# Reshaping a minibinder against a calmodulin-dependent protein kinase

The target, from a calmodulin-dependent protein kinase of Gigaspora margarita: MFNKELLSDVSNDNILRLLYHASIDLEDSEEINEIGCYYQNGIGIEKDEHKAFIHYLKSSEMGSSKGTFQVGYCYENGIDVKKDEAMAFTYYQKSANMGNSKGTFQVGYCFENGIGTKKDEQKAFIYYQQSAEMVSRVG

The starting minibinder, 93 residues long: DDDDDDDDDENFEFLRRMKPALIRAAELVRERIEELEERGDLDEEDAEELERNKRFLFKLESLIAVANIPPKHIKKNPALRRLIRRFRRRVLQ

Computed backbone of the complex, before any changes:
């Protein structure tokens, strides 16, 4: 729990316990991803690409296909991390496997252009088709 | 639902009022994390505490960030509106 020596009175200890329990199930991968977007674009708070990436990574670890896509985007464009096309492809593939249409499209783009993977126009076409089907079904 | 916008103002004001407590909690948790990281060679119990504190700090800092975002931007974001409503509910239980 908290370091009790830093909490010198009962009122502070009770407040910290309350905030711990109030925050423990405030984990929603979409909420965390959105906070990342505010950091990335500096909307109402100071722009901070590192905090943006950390939020996207946490969102991805929680199983968010949107967060997973955003991590791939960060690797592709060198946002908070060194550009790394192989990692970008890996995260886009993971996002696609989670059913994210943007991730699926980017996997197709990676295959078409040999980004982080060997060029393969046949696979590119398949992924573009899958992405289009996902968008049609979701609306 | 027509009532959501009225509740949003109360929920946001509640979060803003809680900001000093969130900041103080974040300071205390950050200090404990630094103490644990300076030791370097942690046993399993201390390593688990370090991870718990890092997750807690992440949540506190996220709430502080949301508390700093003007309400006009929050009102346009259903995910953040849900976050603020859930936070208030959990604190007030």

The site is mostly helical. The target offers hydrophobic side chains around L16 and L19, an acidic stretch from D25 to E34 with L26 in its midst, and further surfaces around Y38 and H55. All structures and binding outcomes here are predictions, with no measurements behind them.

Each mutant is compared with the parent, meaning the best design so far, and its replacements carry forward only if it becomes the new parent. Replaced positions always belong to the binder.

## Around target Y38 and the acidic stretch

The first mutant changes H to Y at position 73 and N to L at position 77. Binder H73 makes a backbone hydrogen bond with target Y38 and rests against I43, while binder N77 hydrogen-bonds to target E34 and Y38. Computed for this pair: much weaker binding. No reliable bound arrangement emerges, so neither replacement can be singled out.

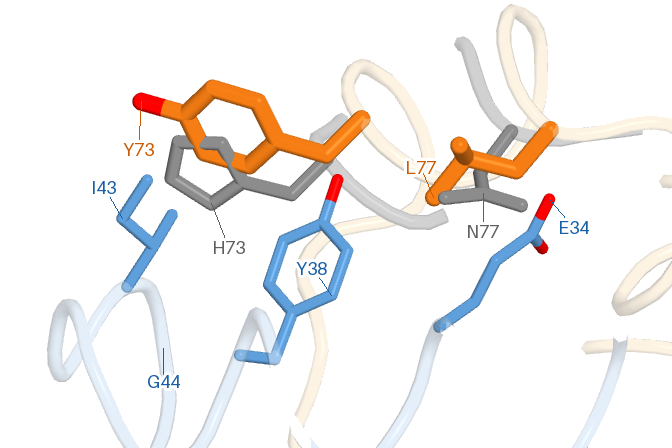
H to Y at position 73 and N to L at position 77, with old side chains gray, new ones orange, and target E34, Y38, I43 and G44 blue. In every panel, a dashed line is a polar contact in that particular model; a bond that most other predictions lack is treated as absent in the text.

Next come R to W at position 86 and R to Y at position 90, in helix 4. These arginines form salt bridges with target E31 and D25, respectively, and the latter also touches target A22. The double substitution sharply reduces predicted affinity. The binder cannot be placed with confidence, plausibly because aromatic rings cannot supply the lost charge pairing.

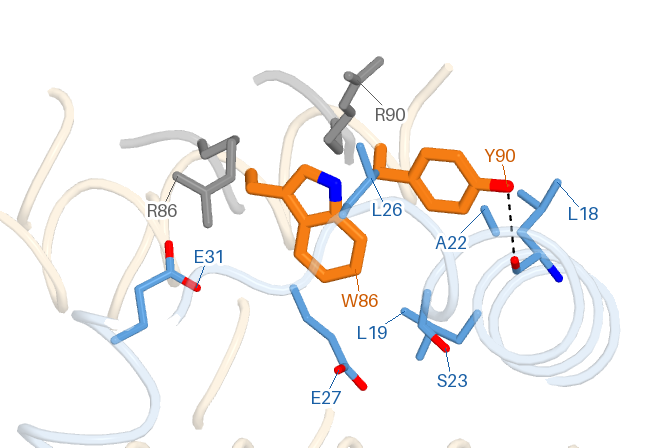
R to W at position 86 and R to Y at position 90, near target A22, L26 and E31.

Binder L63, in helix 2, lies against target L26. If you change L to E at position 63, modelled binding goes far down. The glutamate hydrogen-bonds to target S23, but both it and binder L83 let go of target L26. New polar contacts from helix 4 apparently cannot make up for putting a charge in a hydrophobic cluster.

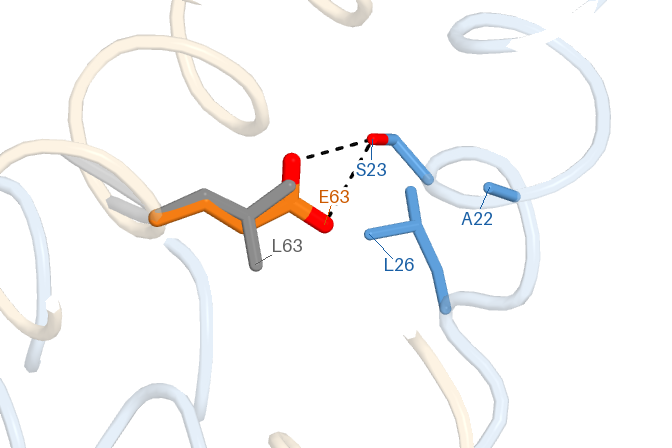
L to E at position 63, with target A22, S23 and L26.

## The target's L19 helix and the polar edges

Now take A to L at position 21, in helix 1, with R to M at position 52, in helix 2. The alanine only grazes target I15 and L19, and the arginine target M1 and Y20. Honestly, this mutant looks like a wash in the prediction. The leucine reaches target L7 and I15, and the methionine settles against target Y20, so added contact need not mean improvement.

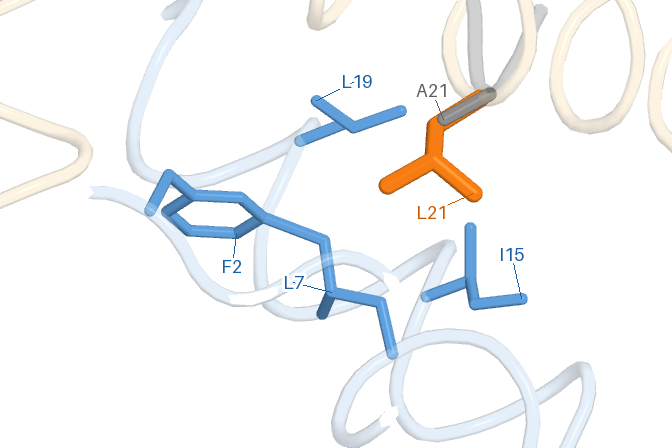
A to L at position 21, with target F2, L7, I15 and L19.

This mutant pairs F to L at position 56 with R to Y at position 90. Binder F56, in helix 2, covers target F2, L19 and Y20, while binder R90 engages target A22 and D25. Computed for the pair: far weaker binding. Both new residues merely skim the target, and binder L22, L28 and V91 lose their packing. Lost bulk, lost charge or both could be loosening this side.

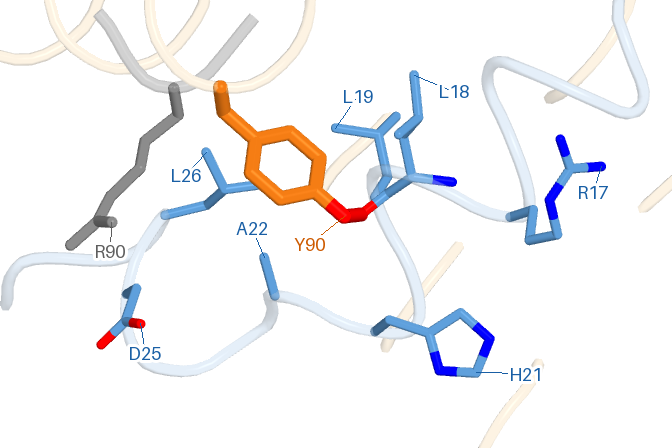
R to Y at position 90, with target R17, H21, A22 and D25.

Consider A to Y at position 21 alone, where the alanine scarcely reaches target I15 and L19. The substitution is about neutral with respect to predicted affinity. Like leucine, tyrosine meets target L7 and I15, suggesting that this spot has room for bulk but offers little for it alone.

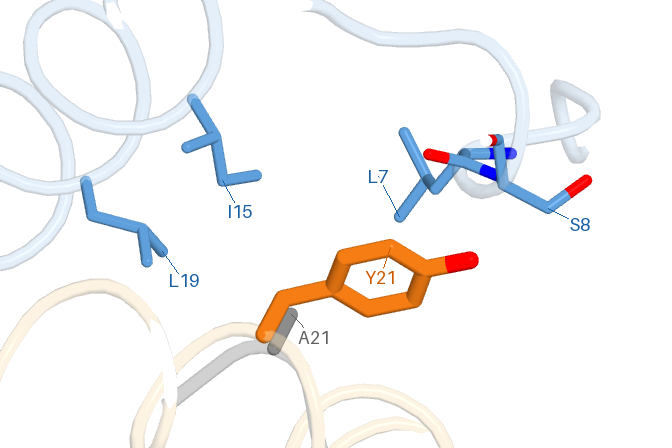
A to Y at position 21, with target L7, S8, I15 and L19.

Binder N77 sits in a loop, hydrogen-bonded to target E34 and Y38. If you change only N to L at position 77, computed binding drops steeply. Leucine touches target Y38 but has no side-chain group for hydrogen bonding, and binder H73 and L80 lose their contacts with that tyrosine. A polar link here probably keeps the neighbors in place.

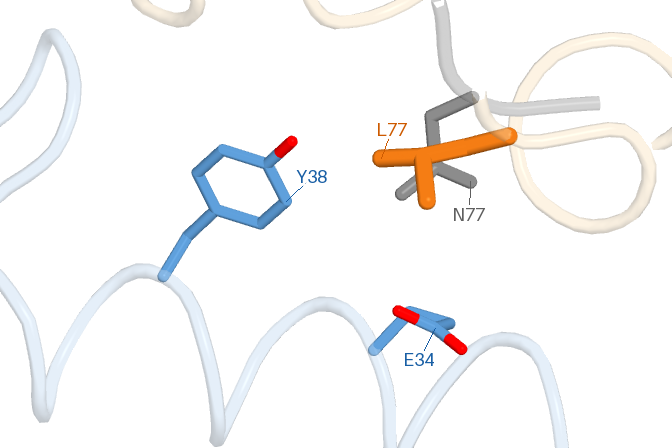
N to L at position 77, with target E34 and Y38.

## Binder helix 2 and its neighbors

The next mutant combines A to Y at position 21 with S to E at position 62. The alanine brushes target I15 and L19, and the serine hydrogen-bonds to target H55. Honestly, this mutant looks like an improvement in predicted binding, and it becomes the parent.

Binder E62 keeps the hydrogen bond and adds packing against target I35 and H55, while binder Y21 again meets target L7 and I15. Binder F56 gains target L16, and binder K59 loses its salt bridge to target E27. Since the tyrosine alone is neutral, the longer side chain at 62 likely matters, by itself or in combination.

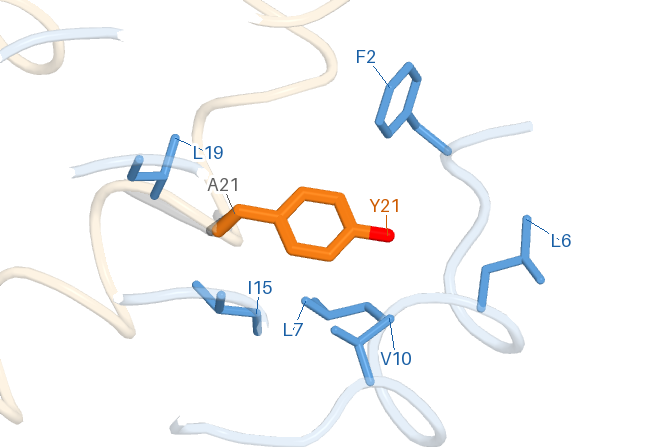
A to Y at position 21, with target L6, L7, V10, I15 and L19.

Try L to Q at position 60 with F to K at position 87. Both old residues lean on target L19, and the phenylalanine, in helix 4, also covers target A22 and L26. The double substitution greatly reduces expected affinity. No dependable complex is modelled, perhaps because polar groups are costly to bury against this hydrophobic patch.

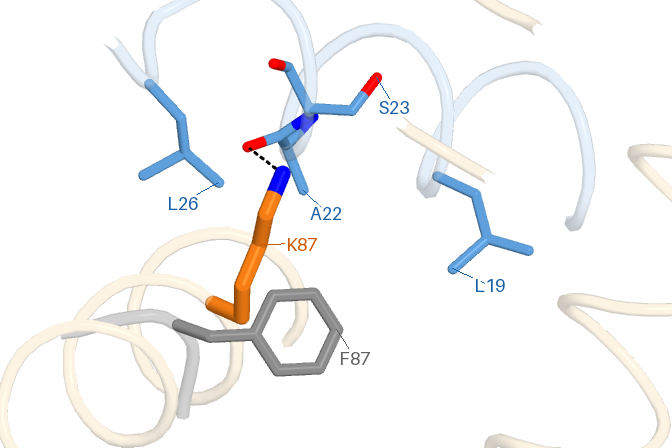
F to K at position 87, with target L19, A22, S23 and L26.

Binder F58 lies across target I32, H55 and K58. If you change F to L at position 58, predicted binding goes down. Leucine hardly reaches target H55, and packing slips at binder I69, P70 and L80, despite a new salt bridge from binder E61 to target K51. The ring's reach seems to be what this surface needs.

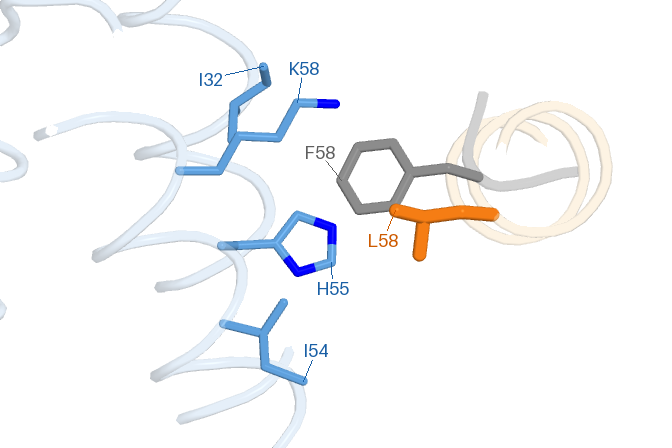
F to L at position 58, with target I32, I54, H55 and K58.

Next door is K to V at position 59, where the parent's lysine runs along target S23, L26 and E27. Computed for this replacement: tighter binding, making this mutant the parent. Valine keeps the contact with target S23, which binder F56 now also reaches, and binder L63 and R86 gain contacts with target L26. With the lysine's salt bridge already gone, a compact side chain may let its neighbors settle closer.

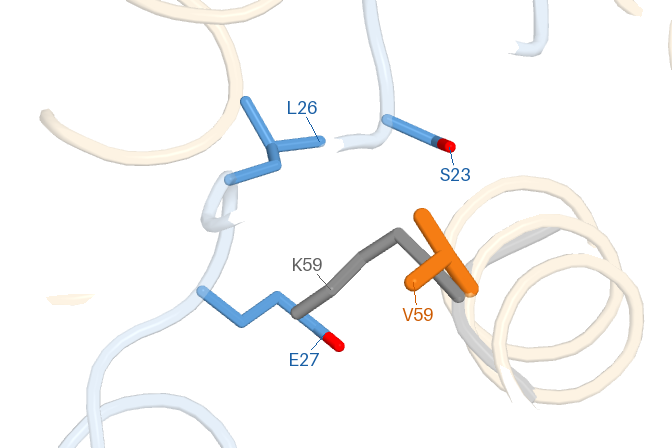
K to V at position 59, with target S23, L26 and E27.

Now come A to R at position 25 and I to L at position 69. The alanine, in helix 1, lightly touches target L16 and L19; the isoleucine, in a loop, rests on target Y38 and I45. The double substitution strongly reduces modelled affinity. The binder's placement becomes uncertain, so contacts cannot explain the loss. A bulky charge beside leucines and an altered fit in the loop are both candidates.

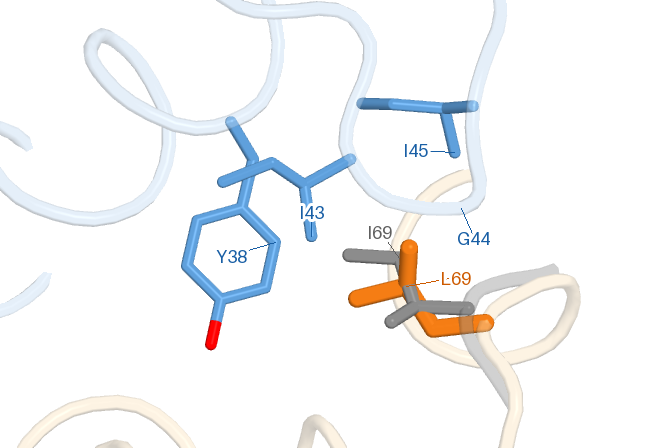
I to L at position 69, laid onto the parent's pose, with target Y38, I43, G44 and I45.

## The acidic stretch and its flanks

Binder R82 forms a salt bridge with target E30. Binder R90 now hydrogen-bonds to the target backbone at A22, I24 and D25. If you change R to H at position 82 and R to F at position 90, expected binding falls a long way. The histidine only grazes target E31, and the phenylalanine lies on target H21, A22 and D25 without hydrogen bonds. Packing seems a poor substitute for these polar links, though the two effects are not separated.

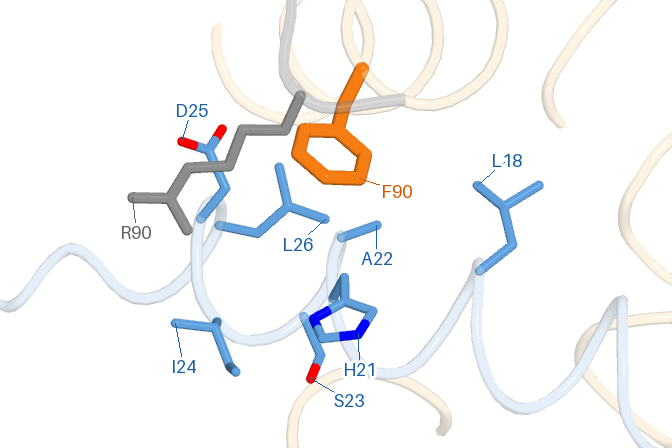
R to F at position 90, with target H21, A22, I24 and D25.

Take E to R at position 62 with Q to N at position 93. The glutamate hydrogen-bonds to target H55 and touches I35 and the like-charged E27; the terminal glutamine has no lasting contact. Honestly, the modelled mutant looks like a wash. Arginine lies against target E27, I32, I35 and H55, while the asparagine stays free. Tolerance of a charge reversal suggests that length matters more than charge at 62.

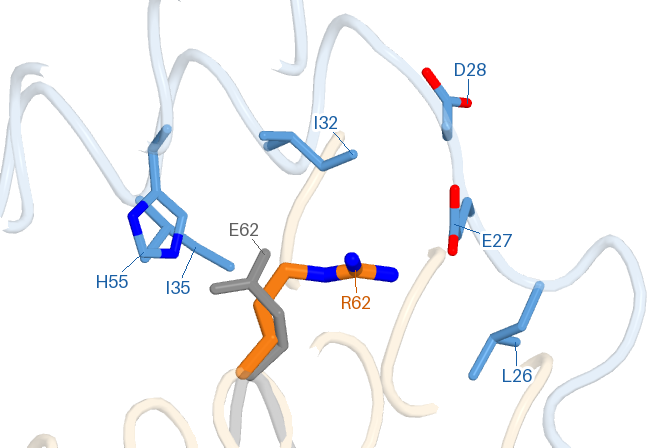
E to R at position 62, with target E27, I32, I35 and H55.

This mutant carries N to T at position 77 and L to F at position 83. The asparagine hydrogen-bonds to target E34 and Y38, and the leucine, in helix 4, contacts target L26, E27 and E31. Computed for the pair: tighter binding, so both pass into a new parent.

Threonine retains the hydrogen bond to target Y38 and still touches E34. Phenylalanine meets the same residues as leucine, perhaps filling the space more fully. Binder H73 gains packing with target Y38, while binder R86 loses its salt bridge to target E31. Either replacement, or both, could account for the gain.

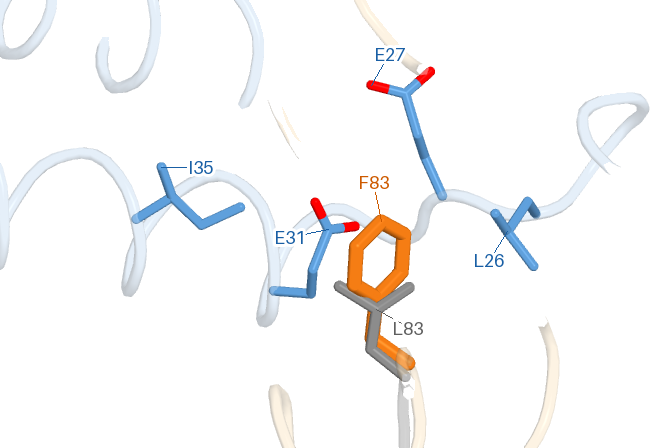
L to F at position 83, with target L26, E27, E31 and I35.

At the end of helix 4 comes L to I at position 92, where the leucine has no persistent target contact. The substitution is essentially neutral for computed affinity. Isoleucine makes no stable contact either, as seems natural for a conservative change outside the interface.

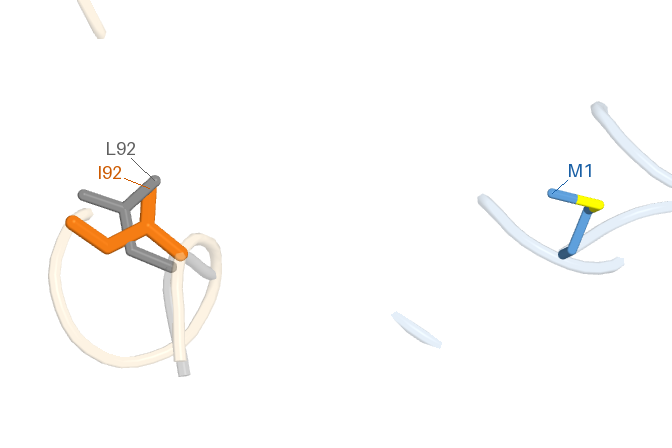
L to I at position 92, with target M1.

Binder L22 touches target L19, and binder A79 sits against target E30 and E31. If you change L to M at position 22 and A to P at position 79, predicted binding more or less stays put. Both keep the old contacts, and proline adds target E34. Proline is probably tolerated because it falls near the start of helix 4, where its missing backbone NH matters little.

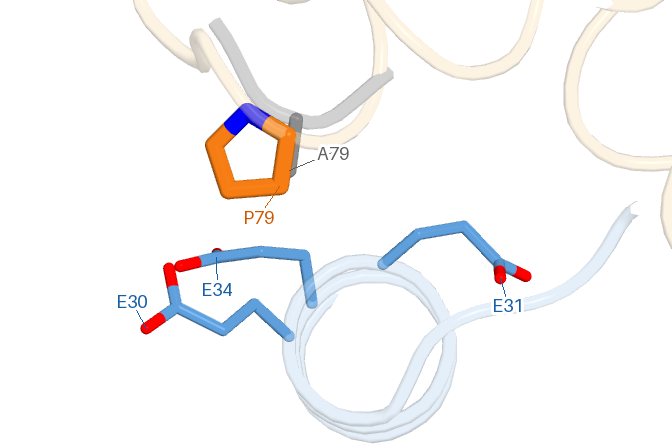
A to P at position 79, with target E30, E31 and E34.

Consider F to L at position 56 with F to I at position 58. The first ring spans target L19, Y20 and S23, the second target E27, H55 and K58. Honestly, this mutant looks like a big step backward in the prediction. Leucine holds only target Y20, and isoleucine just brushes target E27. As in earlier mutants at these positions, smaller side chains appear unable to cover the same surface.

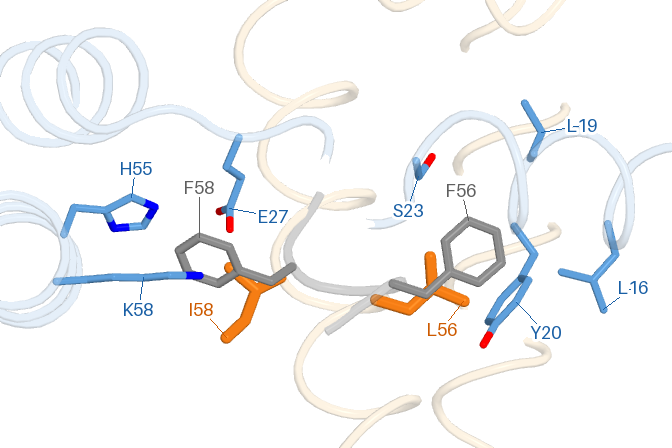
F to L at position 56 and F to I at position 58, with target L19, Y20, S23, E27, H55 and K58.

## The whole interface

The best design carries A to Y at position 21, K to V at 59, S to E at 62, N to T at 77 and L to F at 83. Its interface is modelled with confidence, and its predicted binding is far better than that of the starting design.

Its sequence: DDDDDDDDDENFEFLRRMKPYLIRAAELVRERIEELEERGDLDEEDAEELERNKRFLFVLEELIAVANIPPKHIKKTPALRRFIRRFRRRVLQ

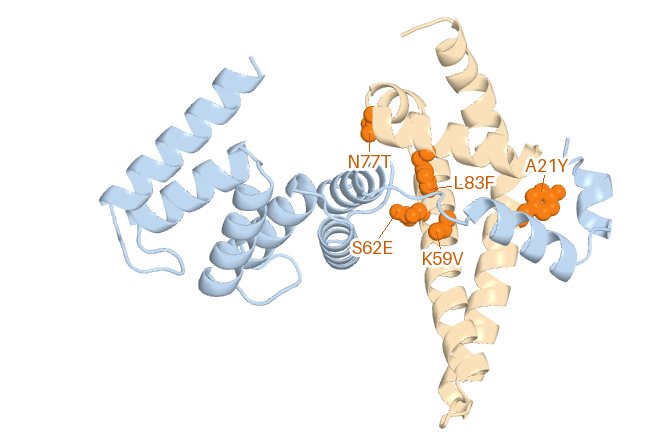
The final complex, with the target pale blue, the binder pale orange and side chains that differ from the start as orange spheres.

The predictions favor a hydrophobic center over target L19 and L26, supplied by binder F56, L60, L63 and F87, with another ring at 58 reaching toward target H55. They prefer compact valine to lysine at 59. They also favor a long side chain of either charge at 62, seen only alongside tyrosine at 21.

Around that center, they favor polar anchors: arginines at binder 82, 86 and 90 facing the target's acidic stretch and backbone, and a small residue at 77 that hydrogen-bonds to target Y38. Threonine there does best in company with phenylalanine at 83.

The predictions argue against putting charge into the center, shrinking the rings at 56 and 58, or trading polar anchors for hydrophobic bulk. Extra packing at 21 alone and conservative replacements at the binder's C-terminus are expected to change little.